User: The target is a bacterial type II toxin-antitoxin system toxin of the RelE/ParE family.

Target sequence: MQWRVAETRKVEKQLRRLPKNIQLIYRGLCDDIEQGGPTPFGWDSRPLKGYEDHYRITLAKKYRVIIHVVSPSIIVVKVAHRKDVYR

Starting nanobody, numbered sequentially along the chain: EVQLAESGGGLVEPGGSLRLSCAASGRGFRYYLMGWGRQAPGKQRELVATIFSPSIINYVDSVKGRFTISRDNAKNTVYLQMNSLKPEDTAVYYCNANDLLNLNSGNESWGQGTQVTVSS

The predicted pose of the binder on its target:
Amino acid sequence: MQWRVAETRKVEKQLRRLPKNIQLIYRGLCDDIEQGGPTPFGWDSRPLKGYEDHYRITLAKKYRVIIHVVSPSIIVVKVAHRKDVYR
Amino acid sequence: EVQLAESGGGLVEPGGSLRLSCAASGRGFRYYLMGWGRQAPGKQRELVATIFSPSIINYVDSVKGRFTISRDNAKNTVYLQMNSLKPEDTAVYYCNANDLLNLNSGNESWGQGTQVTVSS
């Protein structure tokens, strides 16, 4: 099954404000999600508490990616530093 | 600290193929930008291919279409498939790694190298 990652314009703006190395790592995460789905090998992906079909993925220790799974699409709904991700 | 060990070099006729492997030890392989460089006699080392993920792969023009870099994150291994080899590809080939999580220390690592010789 081929998963497809989509981003909103808001998330695109969030990404551009992150350090360049984090942006690169994020693109690698997206590739791995497209190959392996919402819990790709080698990434710490956990169900988002209180939400169905949502996952929180740790990105480079201090950042978080929130995704919404609408098979076969995976919609990135937030990318933020861990201290900001629930705001 | 990552340790890199190359293998797969050898002697091959022009037009032939070789597959190089690089085994990486240490943690966090997924966060490494991996690559291959080469150094021919009397020349400076040049980086020829890099890979982070399927959408983040780069080649120098002289090897595009002939070389394919790939990685297996479960095995901590990077490969270089070299097809249509030419005498000018003769060099020592080195595995390269850059740790994207720790950029403030200049964490570039190189392996010991494996000889590739393309006989005329």

Model: All structures and binding outcomes here are computational estimates, and none has been measured.

User: What happens to predicted binding if we go with F52L?

Model: It gets much weaker. The binder's F52, in CDR2, lies against the target's helical residues L24, I25 and G28, and with leucine the complex cannot be modelled reliably. Glycine leaves a shallow spot on a helix, which a flat ring probably covers better than a smaller, branched side chain. The starting design remains our template, the best so far.

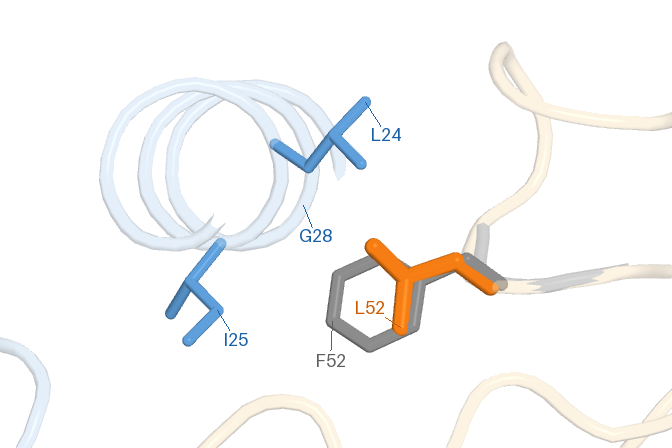
F52L beside the target's L24, I25 and G28, with the old side chain in gray, the new one in orange and target residues in blue. Only one of the repeated predictions is pictured each time, with dashes for its possible hydrogen bonds; a bond that most other predictions lack is treated as absent in the text.

User: Does L100I reduce the binder's predicted affinity for the target?

Model: Yes, it seems to decrease, so L100 stays. In CDR3, either residue touches the target's L24 and I25 and hydrogen-bonds through its backbone to N21. The contacts don't explain the loss, though isoleucine's branching close to the backbone may fit less comfortably.

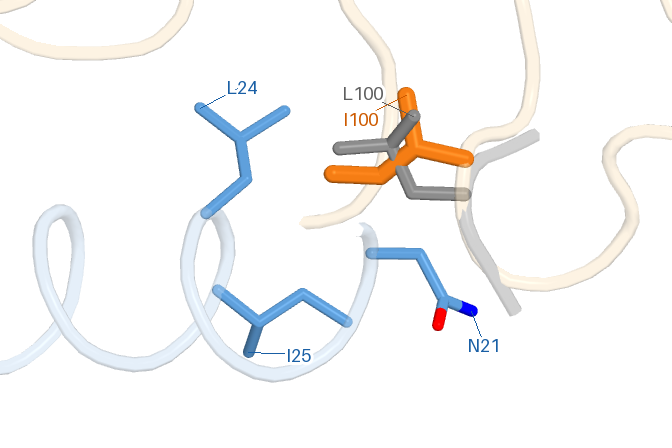
L100I with the target's N21, L24 and I25.

User: If we make S55D, do we lose predicted affinity?

Model: Yes, it falls sharply, and the edit is dropped. S55 in CDR2 hydrogen-bonds to the target's D31 through its backbone and its hydroxyl. Aspartate gives no dependable binding mode, plausibly because it replaces a hydrogen-bond donor with a negative charge facing another negative charge.

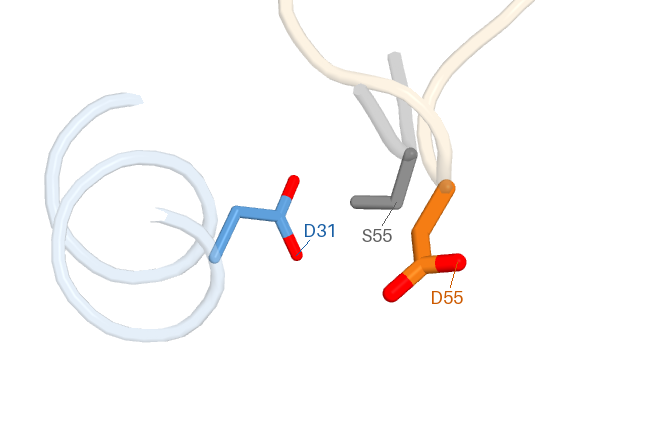
S55D next to the target's D31.

User: What does S55G do to binding?

Model: It is predicted to get far weaker, with the binder's placement left uncertain. Glycine brings no charge, but it removes the hydroxyl that bonds to the target's D31 and may loosen the loop. That suggests serine contributes something of its own, and the template keeps it.

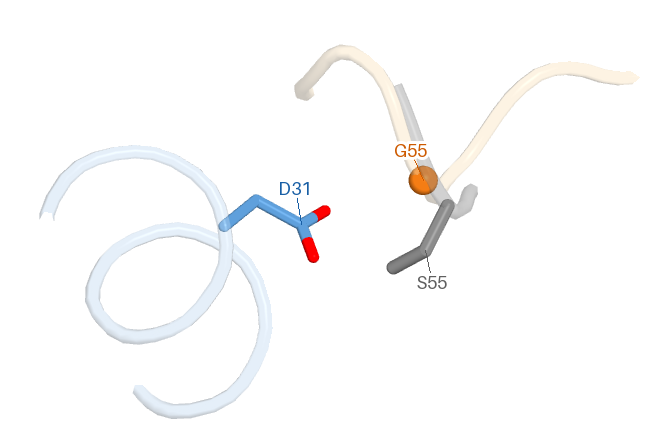
S55G and the target's D31.

User: Does S55N+L101G lower the modelled affinity?

Model: Yes, it seems to, and neither edit is kept. The pair replaces the serine bonded to the target's D31 and strips away the CDR3 side chain touching the target's A60. Asparagine can donate hydrogen bonds but may be too long here. With no trustworthy model of the complex and both edits made together, the blame can't be assigned.

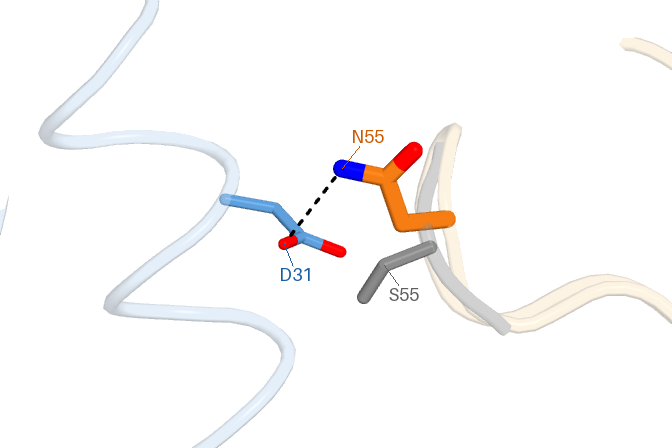
S55N, one edit of the pair, near the target's D31.

User: If we make S55M+L101S, do we lose affinity?

Model: Yes, the predicted loss is large, so the template stands. Methionine has no hydroxyl to offer the target's D31, and serine has less reach toward A60 than leucine. The pose is again unresolved. Losing S55 could be enough to account for this, so we learn little about binder position 101.

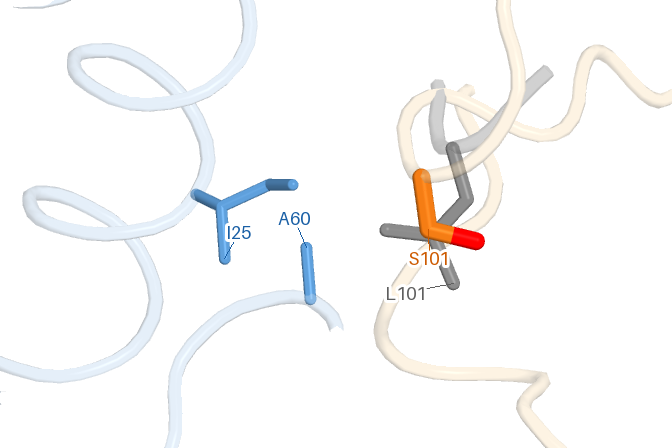
L101S, one edit of the pair, with the target's I25 and A60.

User: What happens to binding with L101M alone?

Model: Nothing really; the prediction is roughly unchanged. Methionine keeps leucine's contact with the target's A60 and also reaches K61, while the binder's Y31 gains a hydrogen bond to the A60 backbone. These additions bring no clear benefit, and the edit isn't carried forward.

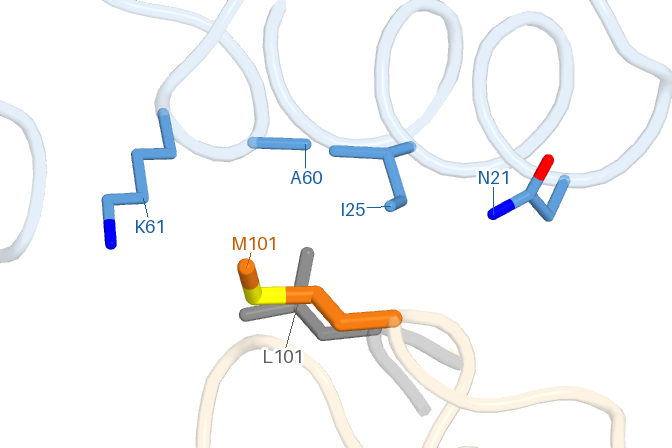
L101M among the target's N21, I25, A60 and K61.

User: Does L101Q reduce the binder's affinity?

Model: No, predicted affinity increases, and Q101 enters the template. Glutamine touches the target's A60 as leucine does, and the binder's Y31 gains the hydrogen bond to the A60 backbone. That bond also appears with methionine, so it can't be the whole explanation. A polar amide may suit this loop, next to the target's K61, better than a hydrophobic tip.

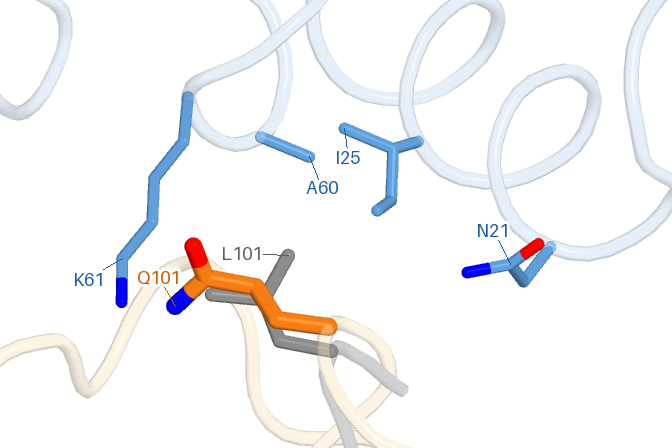
L101Q among the target's N21, I25, A60 and K61.

User: If we make Y31K, do we lose affinity?

Model: Yes, it is expected to fall steeply, so Y31 stays. This CDR1 tyrosine nestles against the target's I25, W43 and A60 and hydrogen-bonds to the A60 backbone. With lysine, no convincing complex emerges. A slender, charged chain is probably a poor substitute for a ring among these nonpolar side chains.

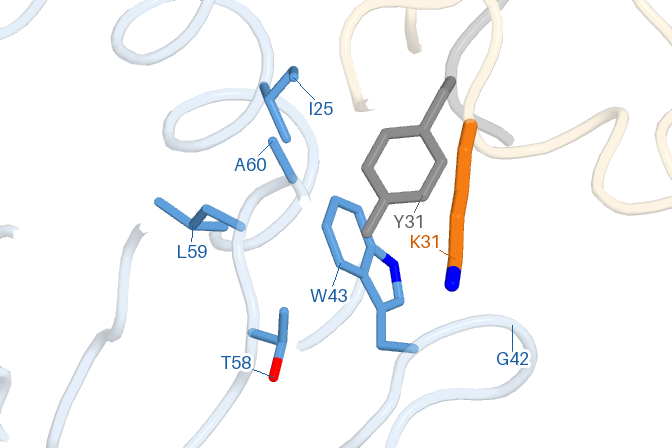
Y31K with the target's I25, W43, T58 and A60.

User: What happens if we go with S55G now that the template carries Q101?

Model: Predicted binding gets weaker, and serine is retained. This time the complex can be modelled: glycine preserves the backbone hydrogen bond to the target's D31, but the side-chain bond is gone. That supports the idea that the hydroxyl itself matters.

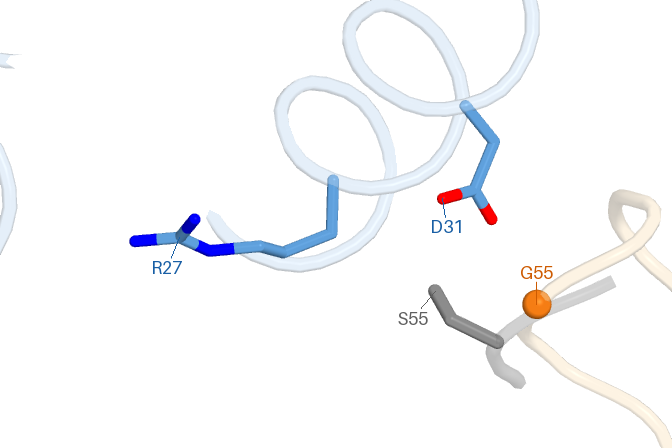
S55G beside the target's R27 and D31.

User: Does L103Y reduce affinity?

Model: Yes, it seems to decrease in the prediction, so the template is unchanged. Leucine and tyrosine at this CDR3 position both rest against the target's N21. The larger ring finds no new partner and may be awkward to accommodate, but the contacts give no clear cause.

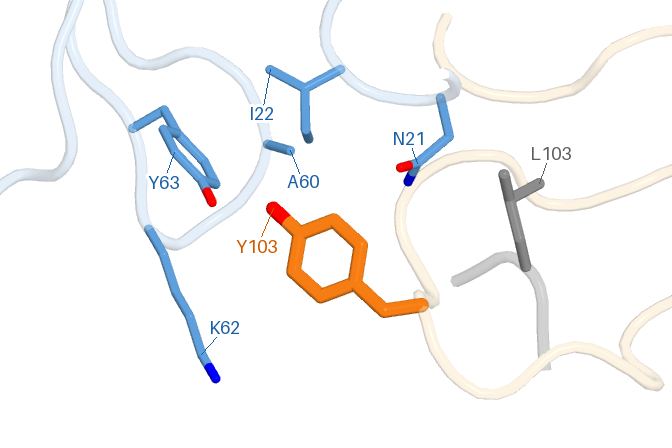
L103Y near the target's N21, I22 and A60, with the old binder laid onto the new pose.

User: If we make P54R, do we lose affinity?

Model: No, we are predicted to gain it, and R54 joins Q101 in the template. The CDR2 proline touches only the target's D31. Arginine keeps that contact and extends to form a salt bridge with E34. A long, positive side chain is a natural match for this acidic stretch of helix, which likely explains the gain.

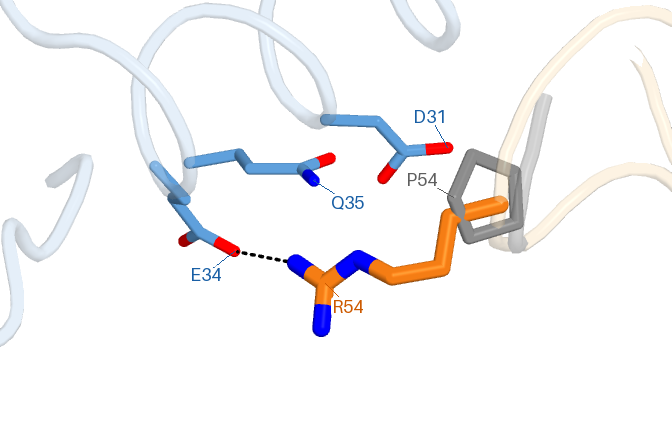
P54R with the target's D31, E34 and Q35.

User: What does F52L do to binding on this template?

Model: It gets much weaker in the model, so F52 stays. Phenylalanine here covers the target's I25 and G28, whereas leucine touches only L24. The binder's L100 also loses contact with the target's L24, and its framework residue N73 parts from the target's F41. The ring appears to help seat the wider interface.

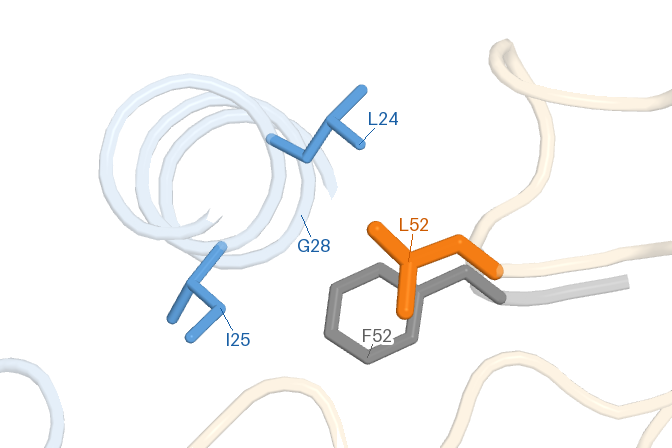
F52L against the target's L24, I25 and G28.

User: Does R30D reduce the binder's affinity?

Model: Yes, computed affinity drops a great deal, and the edit is discarded. R30 in CDR1 forms a salt bridge with the target's D32 and leans on W43. Aspartate leaves the binding mode in doubt. It probably repels D32 while offering little nonpolar surface to the tryptophan.

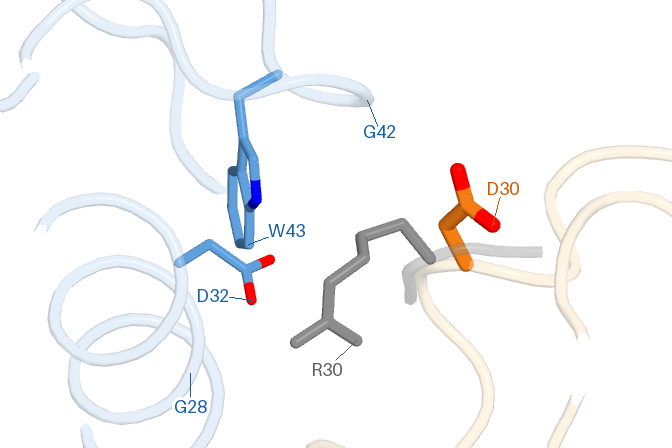
R30D near the target's G28, D32, G42 and W43.

User: If we make Y31S+Q101L, do we lose affinity?

Model: Yes, the prediction is far poorer, and neither edit is adopted. In this template, Y31 contacts the target's I25, W43 and A60 and hydrogen-bonds to the backbone of T58 and A60, while Q101 touches A60. The edited binder has no reliable placement. Serine seems too small to replace the ring, but the pair also undoes a favorable edit, so the effects can't be separated.

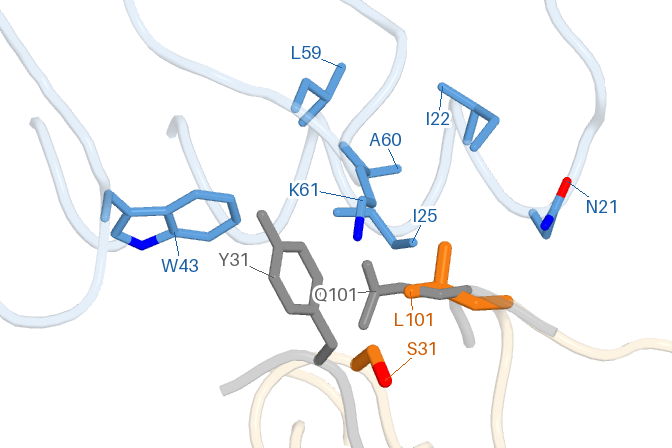
Y31S+Q101L with the target's N21, I25, W43, A60 and K61.

User: What happens to binding if we go with R30V+L103P?

Model: It is predicted to improve, and both edits enter the template. Valine gives up the salt bridge to the target's D32 but sits against G42 and W43. The binder's N73 now hydrogen-bonds to D32 and leaves the target's F41. The binder's S53 and R54 also gain contact with the target's G28 and Q35, respectively. P103 touches the target's N21 as leucine does, and may stiffen CDR3.

Neither edit can be credited alone. The salt bridge is evidently dispensable in this setting, so the earlier trouble with R30D more likely reflects aspartate's own chemistry.

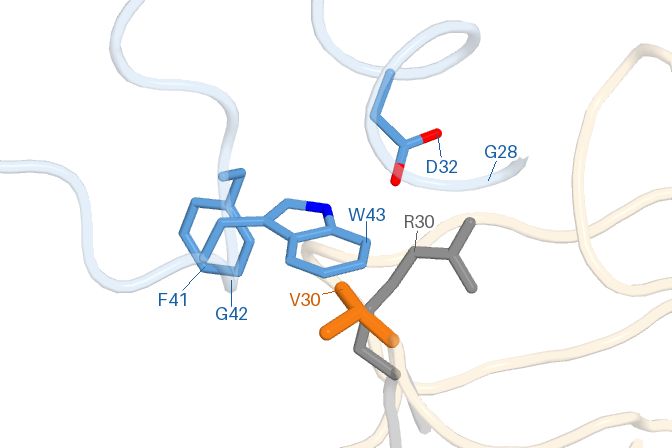
R30V, one edit of the pair, with the target's D32, F41, G42 and W43.

User: Does F52L+R54P reduce affinity?

Model: Yes, modelled affinity decreases, and the template holds. Leucine again trades the target's I25 and G28 for L24. Proline keeps the contact with D31 but loses Q35 and the salt bridge to E34. Both edits probably contribute, given the single-edit steps at these positions.

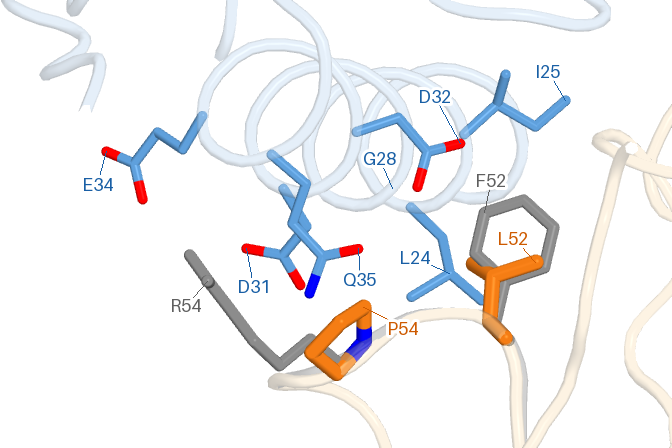
F52L+R54P along the target's L24, I25, G28, D31, E34 and Q35.

User: If we make I56K, do we lose affinity?

Model: Yes, it is predicted to fall, so I56 stays. Either residue at this CDR2 position contacts the target's L24 and R27, so the cause has to be inferred. Lysine puts a positive charge near R27 and probably makes a less snug partner for L24.

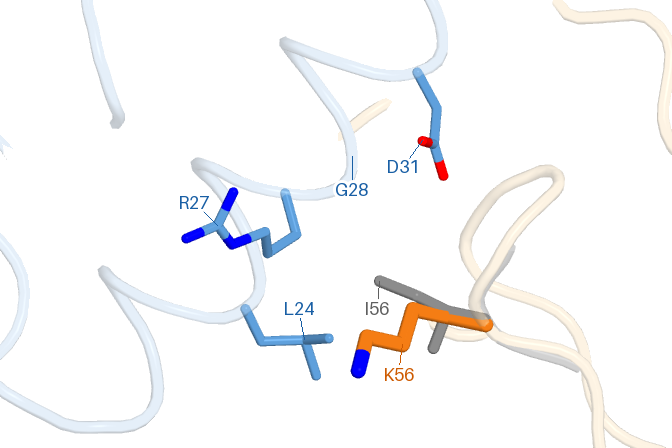
I56K beside the target's L24, R27, G28 and D31.

User: Which design comes out best overall?

Model: The one carrying R30V+P54R+L101Q+L103P. It is predicted to bind far better than the starting nanobody, and its interface is modelled with confidence.

Final sequence: EVQLAESGGGLVEPGGSLRLSCAASGRGFVYYLMGWGRQAPGKQRELVATIFSRSIINYVDSVKGRFTISRDNAKNTVYLQMNSLKPEDTAVYYCNANDLQNPNSGNESWGQGTQVTVSS

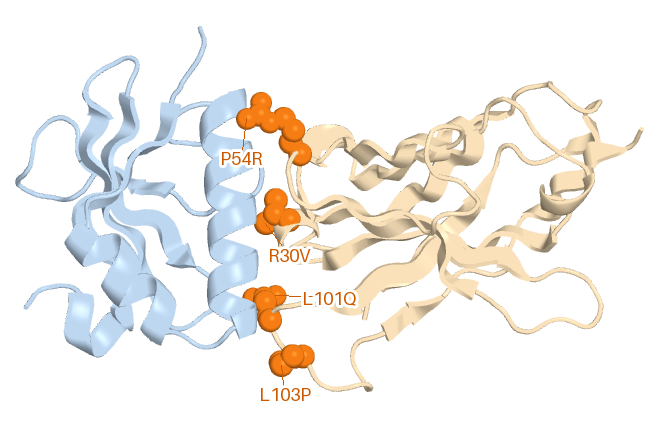
The final complex, with the target in pale blue, the binder in pale orange and side chains that differ from the start as orange spheres.

User: What does this target want from a binder?

Model: The predictions favor an aromatic core. The binder's Y31 fits among the target's I25, W43 and A60 and bonds to the nearby backbone, while F52 covers the target's I25 and G28. Beside them, the binder's I56 and L100 provide nonpolar contact with the target's L24.

The target's acidic patch favors hydrogen-bond donors and positive charge: the binder's S55 and S53 meet D31, its R54 pairs with E34, and its N73 bonds to D32. At the edges, glutamine is preferred at binder position 101, and the compact V30 and P103 are favored as a pair.

The predictions argue against giving up the binder's rings at 31 and 52, replacing its S55, or using isoleucine at 100 or tyrosine at 103. They also disfavor like charges facing each other, whether aspartate near the target's D31 or D32, or lysine near its R27.